Biochemist: Which surface of the target, a DUF5680 domain-containing protein from the Terrabacteria group, does this 88-residue minibinder cover?

The target sequence is MVEFEKGDFLTFLLEAKRHTYAALGDAASVRPVLPGSRQLEWRDRAWLYRDIYFGMAFFVGQEVVSWQAQPVWSMAYAGGVIEELGGQAEKVGTIYAFLRRALRQVSAELPFRGPACWEEQDWRYINRVEGNLEVFQGEEEITAAGTVLYRLRYCGGFLR

The starting binder is SFFFFSKLSKKQKFEELSKAMKRVARFLAKYGKDTRYSAAVRFAKKALEYFMKYAKDYKAGKAKELTPEEFDLLLSAAEIAEFFLAND

Structural biologist: It covers a helix with small residues along one stretch and arginines farther on, plus neighbouring loops and part of a strand. The binder's third helix makes most of the contacts, helped by the other two and the N-terminal loop. Every structure here, and every gain, loss or tie, is a computational estimate rather than a measurement.

Biochemist: What does F83Y do, in the binder's third helix?

Structural biologist: Predicted binding is stronger, and this variant becomes the reference. Tyrosine rests against target loop residues G55 and M56, just as phenylalanine does. The ring is preserved and the added hydroxyl makes no evident hydrogen bond, so the contacts don't explain the gain.

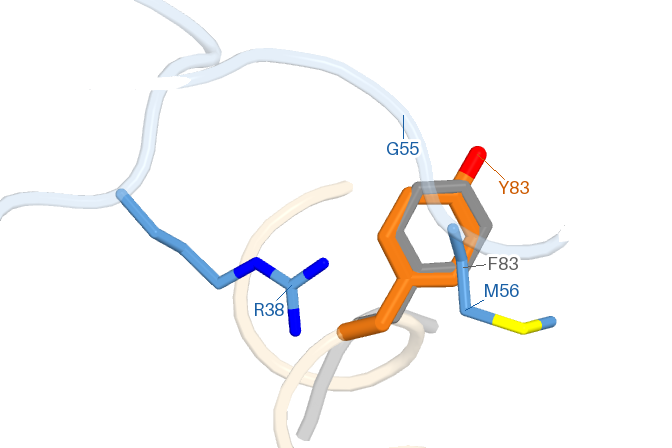
F83Y near target R38, G55 and M56, with the old side chain gray, the new one orange and target residues blue. Each close-up shows one of several predicted models, with close polar atoms joined by dashes; a bond that most other predictions lack is treated as absent in the text.

Biochemist: And A39S, in the second helix?

Structural biologist: It strengthens predicted binding and joins Y83 in the reference. Alanine only grazes target G87 and A89, whereas serine hydrogen bonds to their backbone. A hydroxyl probably suits this spot because it supplies a polar partner with little extra bulk. Binder L75 also settles against target L24.

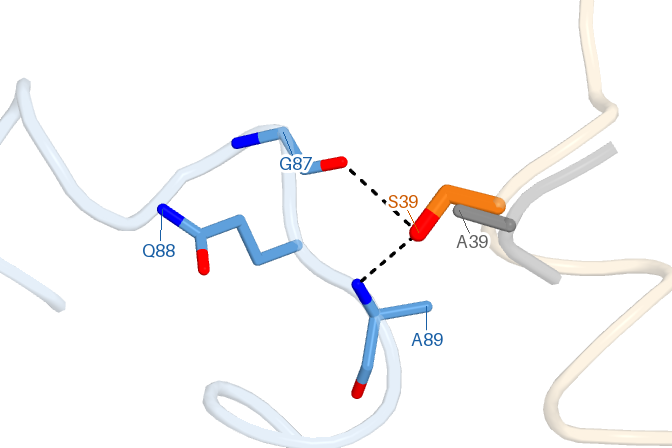
A39S beside target G87, Q88 and A89.

Biochemist: How does E79L+Y83S fare?

Structural biologist: Predicted binding is much weaker, so the reference stays. Leucine gives up the salt bridge from binder E79 to target R100 and scarcely reaches R100 or R38. Serine still meets target M56 but leaves G55, and binder F84 loses M56 too. Both a charge pair and aromatic cover disappear, and I can't divide the cost between them.

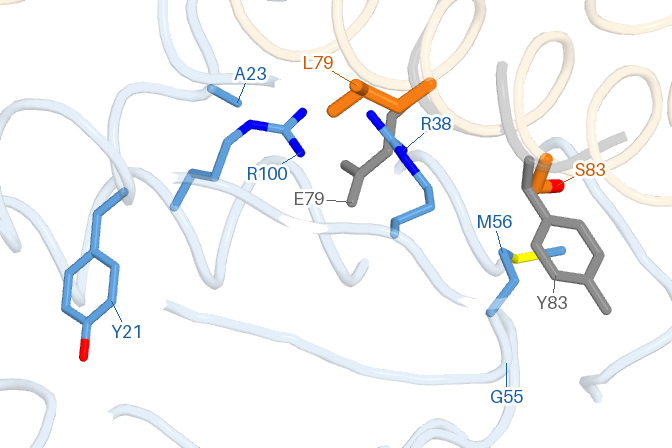
E79L+Y83S with target Y21, A23, R38, G55, M56 and R100.

Biochemist: What about M52E+P68L?

Structural biologist: Predicted binding is about the same, and neither replacement is kept. Binder position 52, in the second helix, has no lasting target contact as either residue. In the third helix, leucine 68 lies against target R101, which proline only brushes. That closer nonpolar contact brings no evident benefit in this pair.

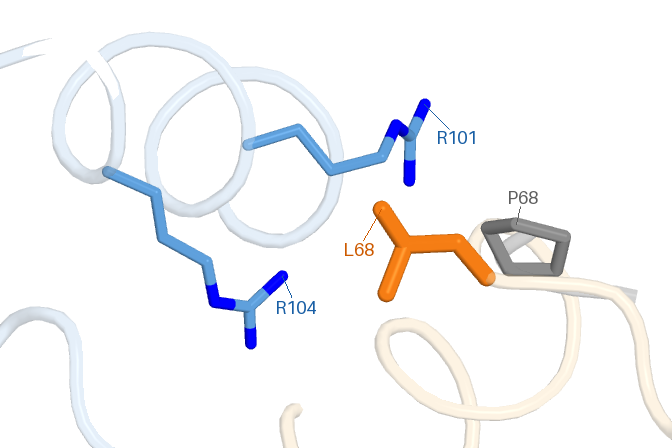
P68L next to target R101 and R104.

Biochemist: Suppose the third helix carries D72W.

Structural biologist: That variant is set aside, with far weaker predicted binding. Binder D72 sits against target A97 and R101, forms salt bridges with R101 and R104, and has a backbone hydrogen bond with R100. Tryptophan yields no reliable pose, so its contacts are unknown. Plausibly, a large neutral ring fits poorly where a small acid meets clustered positive charges.

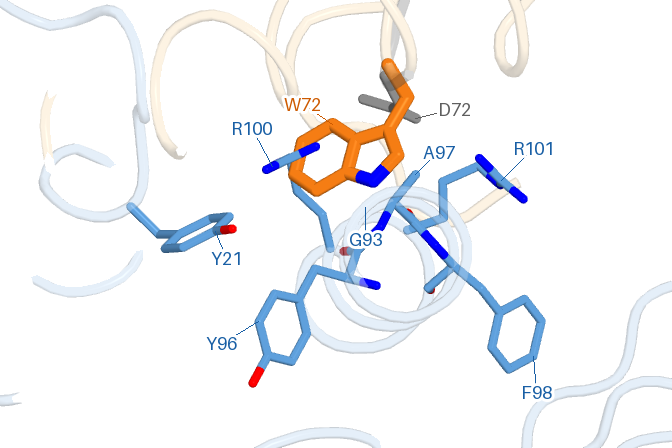
D72W laid onto the earlier design's pose, with target Y21, G93, Y96, A97, F98, R100 and R101.

Biochemist: What happens with A86I, near the binder's C-terminus?

Structural biologist: Predicted binding hardly changes, and alanine stays. Isoleucine reaches target G36 and the strand residue R38, while alanine merely skims R38. This looks like an edge of the interface, where extra bulk fits but earns little.

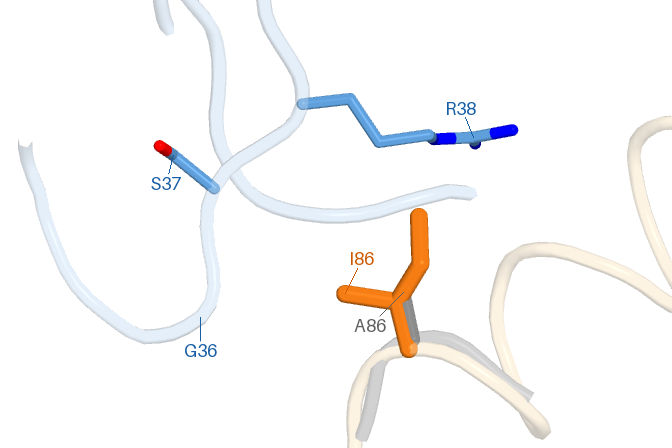
A86I alongside target G36, S37 and R38.

Biochemist: And A20G+L48K, in the first and second helices?

Structural biologist: The pair leaves predicted binding essentially level and is not adopted. Neither binder position touches the target consistently, before or after. Glycine can loosen a helix and lysine adds a charge, but together they have no apparent effect on the interface.

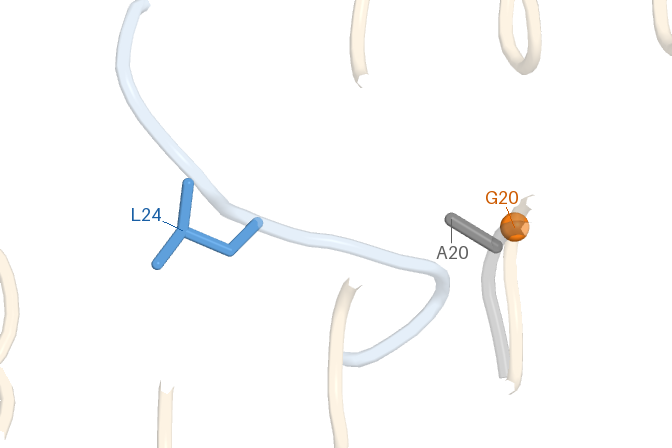
A20G with target L24.

Biochemist: What comes of F2S+F43W?

Structural biologist: Much weaker predicted binding, so both are dropped. In the binder's N-terminal loop, serine loses the faint contacts of F2 with target R18 and R104. In the second helix, F43 lies across target A89, E90 and G93; tryptophan keeps A89 and E90 but leaves G93. Binder K46 also stops nestling against E90.

New contacts, from binder F3 to target H19 and binder I80 to target A89, don't compensate. I suspect the larger ring sits badly on the shallow surface around the glycine, though F2S may contribute.

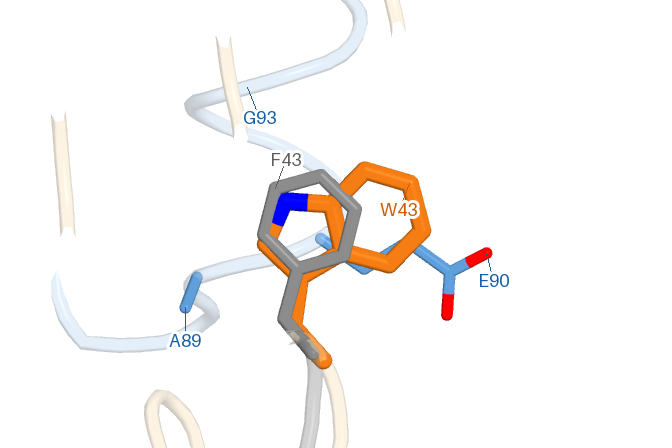
F43W against target A89, E90 and G93.

Biochemist: How does F4K+E79Q compare?

Structural biologist: It ties with the reference in predicted binding and isn't carried forward. Lysine abandons the contact between binder F4 and target R18. Glutamine trades the salt bridge with target R100 for a hydrogen bond. Unless the effects cancel, this suggests that the ring at 4 is dispensable and that a neutral polar partner can serve at 79.

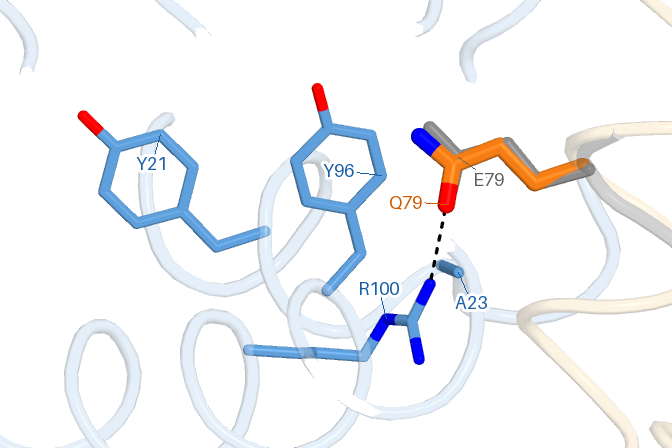
E79Q among target Y21, A23, Y96 and R100.

Biochemist: What about F4L+P68E?

Structural biologist: Predicted binding is stronger, and both replacements enter the reference alongside S39 and Y83. Leucine 4 leaves target R18 and only brushes target L24. Glutamate 68 lies against target R101 and adds a salt bridge to R104. Elsewhere, binder D72 loses its backbone hydrogen bond with target R100, and binder E16 comes near the similarly charged target D26.

The new charge pair is an appealing explanation, since leucine at 68 also reaches R101 without an evident gain. Still, neither replacement appears alone, so the credit belongs to the pair.

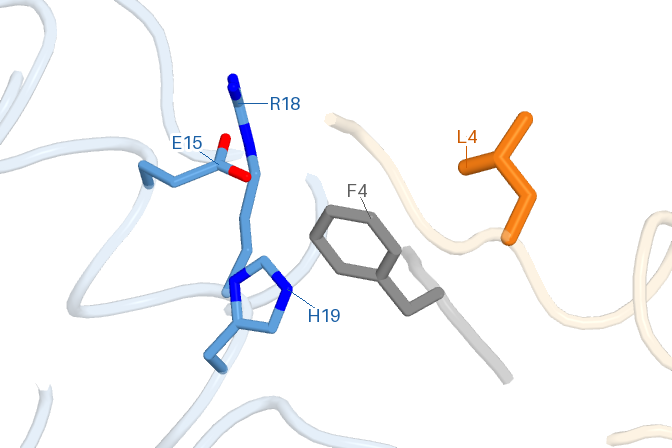
F4L with target E15, R18 and H19.

Biochemist: What does L73N+L75D do to the third helix?

Structural biologist: It makes predicted binding weaker, and the leucines stay. Binder L73 rests on target T94, and binder L75 on target L24; their polar replacements make only glancing contacts. Binder D72 also loses its salt bridge to target R100, although binder S76 gains a hydrogen bond there. Lost nonpolar packing is a likely cause, but the two positions can't be judged separately.

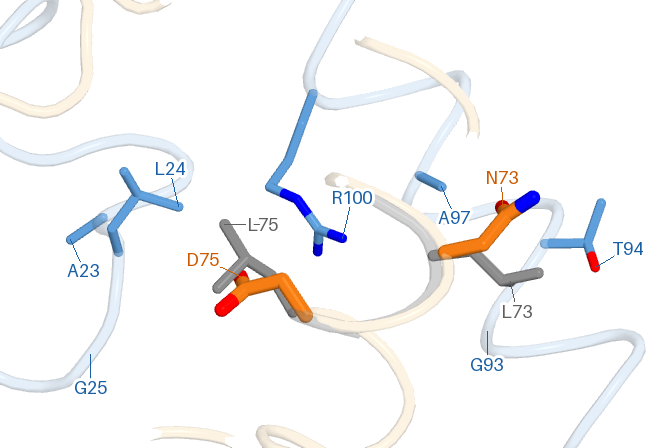
L73N+L75D with target A23, L24, G25, G93, T94, A97 and R100.

Biochemist: And S76V, one position along?

Structural biologist: There is no real difference in predicted binding, so serine remains. It sits against target G93 and hydrogen bonds to the backbone of G93 and A97. Valine forfeits those bonds but fits against target G93, Y96 and A97, while binder L73 slips off target T94. Nonpolar contact seems able to stand in for hydrogen bonding here, at least with a compact side chain.

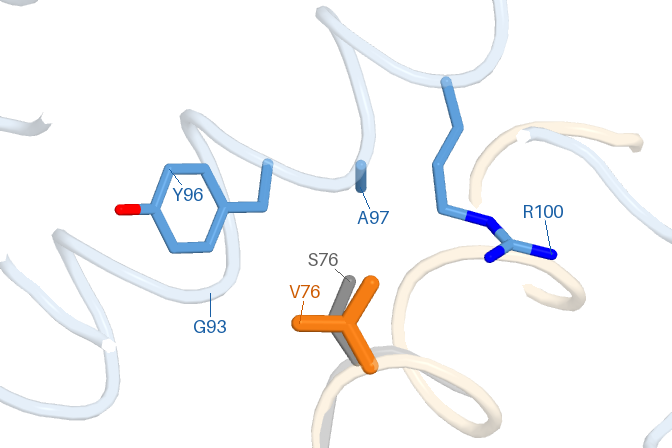
S76V facing target G93, Y96, A97 and R100.

Biochemist: What is the effect of E16I, in the first helix?

Structural biologist: Predicted binding is practically unchanged, and the reference stands. Isoleucine removes a negative charge near target D26 and leans on target L24. Binder K19 gains a salt bridge to D26, binder R23 moves against it, and binder D72 recovers its backbone hydrogen bond with target R100. These all sound favorable, so the contacts don't account for the tie.

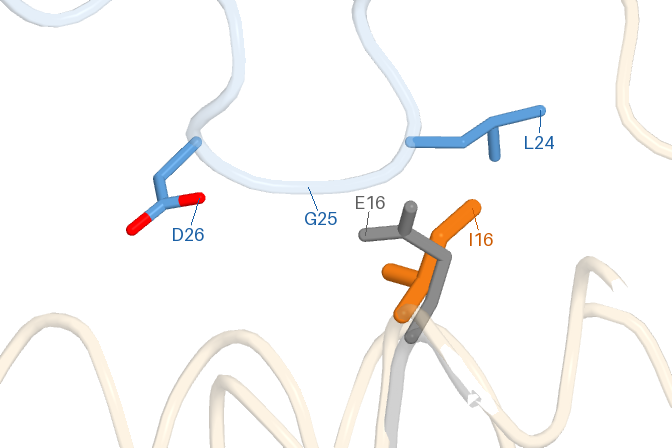
E16I near target L24, G25 and D26.

Biochemist: How does D72S turn out?

Structural biologist: With weaker predicted binding, it is not kept. Serine still touches target A97 but loses the aspartate's salt bridges to target R100, R101 and R104. Because this replacement comes alone and adds no bulk, it points to the negative charge as important. Tryptophan lacks that charge too.

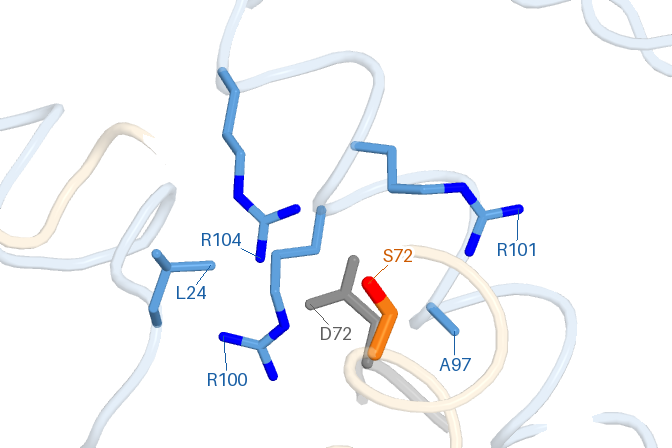
D72S with target L24, A97, R100, R101 and R104.

Biochemist: And D72G+Y83N?

Structural biologist: Predicted binding is far weaker, and the reference holds. Glycine has only a backbone hydrogen bond with target R100 in place of the salt bridges and the A97 contact. Binder S76 loses its bond to target A97 and gains one to R100. Asparagine 83 retains target M56 but not G55, and binder F84 comes away from M56, as it does in the variant with serine 83. Both sites probably suffer, and glycine may also destabilize the helix.

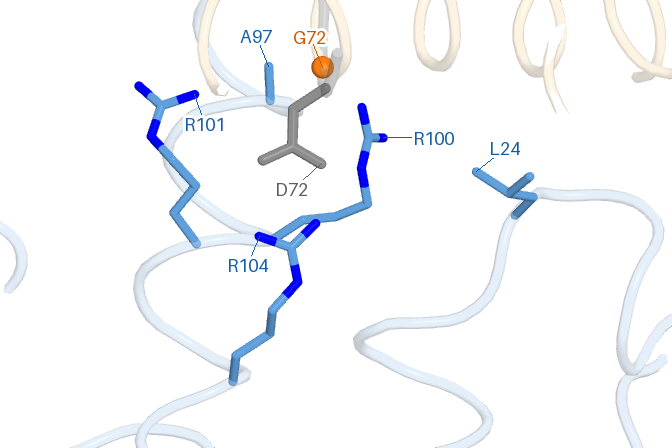
D72G with target L24, A97, R100, R101 and R104.

Biochemist: What does Y83R give?

Structural biologist: Weaker predicted binding, so tyrosine is retained. Arginine lies against target Y53 and M56 and hydrogen bonds to the backbone of G55 and M56. However, it gives up the ring's packing on G55 and puts a positive charge near target R38. Repulsion and the missing ring may outweigh the new bonds.

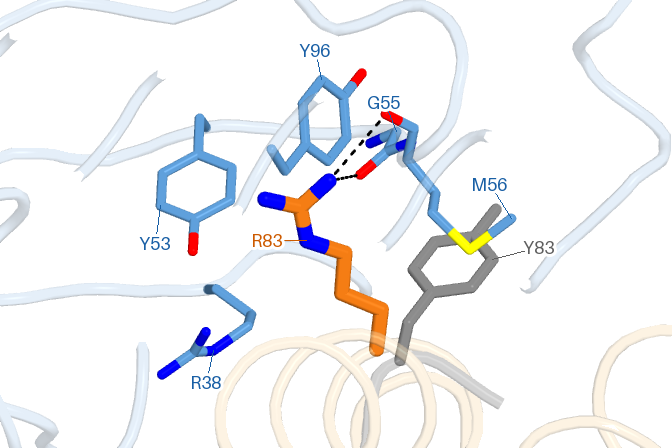
Y83R among target R38, Y53, G55, M56 and Y96.

Biochemist: Which design is best overall?

Structural biologist: The one carrying F4L+A39S+P68E+F83Y. Its predicted binding is much stronger than that of the starting binder, and its interface is modelled with confidence.

Its sequence is SFFLFSKLSKKQKFEELSKAMKRVARFLAKYGKDTRYSSAVRFAKKALEYFMKYAKDYKAGKAKELTEEEFDLLLSAAEIAEYFLAND

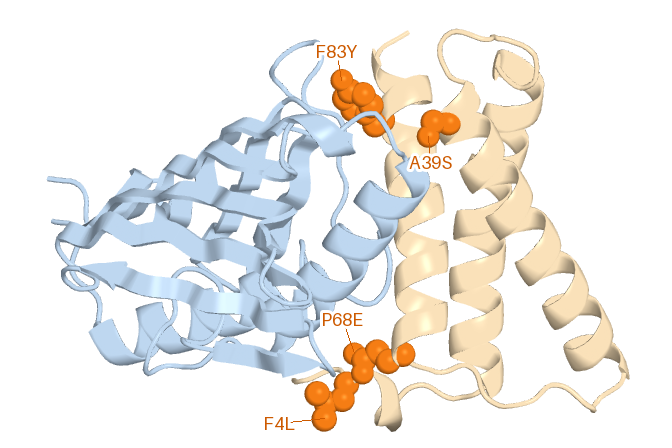
The whole final complex, with the target pale blue, the binder pale orange and side chains that differ from the start as orange spheres.

Biochemist: So what does this target want from a binder?

Structural biologist: The predictions favor acidic side chains facing target R100, R101 and R104. Binder D72 has the clearest support, and E68 is part of a favorable pair. Position 79 appears to accept glutamate or glutamine. They also favor an aromatic ring at binder 83, preferably tyrosine, over target G55 and M56, and serine at binder 39 to bond with the backbone of target G87 and A89.

Binder 76 can be serine or valine against target G93 and A97. On evidence from paired replacements, I would keep binder F43 on the target helix and the leucines at 73 and 75 against target T94 and L24.

The things to avoid are losing the charge at 72, adding bulk there or probably at 43, and putting arginine or a short polar residue at 83. Extra contacts at the margins, as at binder 16 and 86, are not in themselves enough to strengthen predicted binding.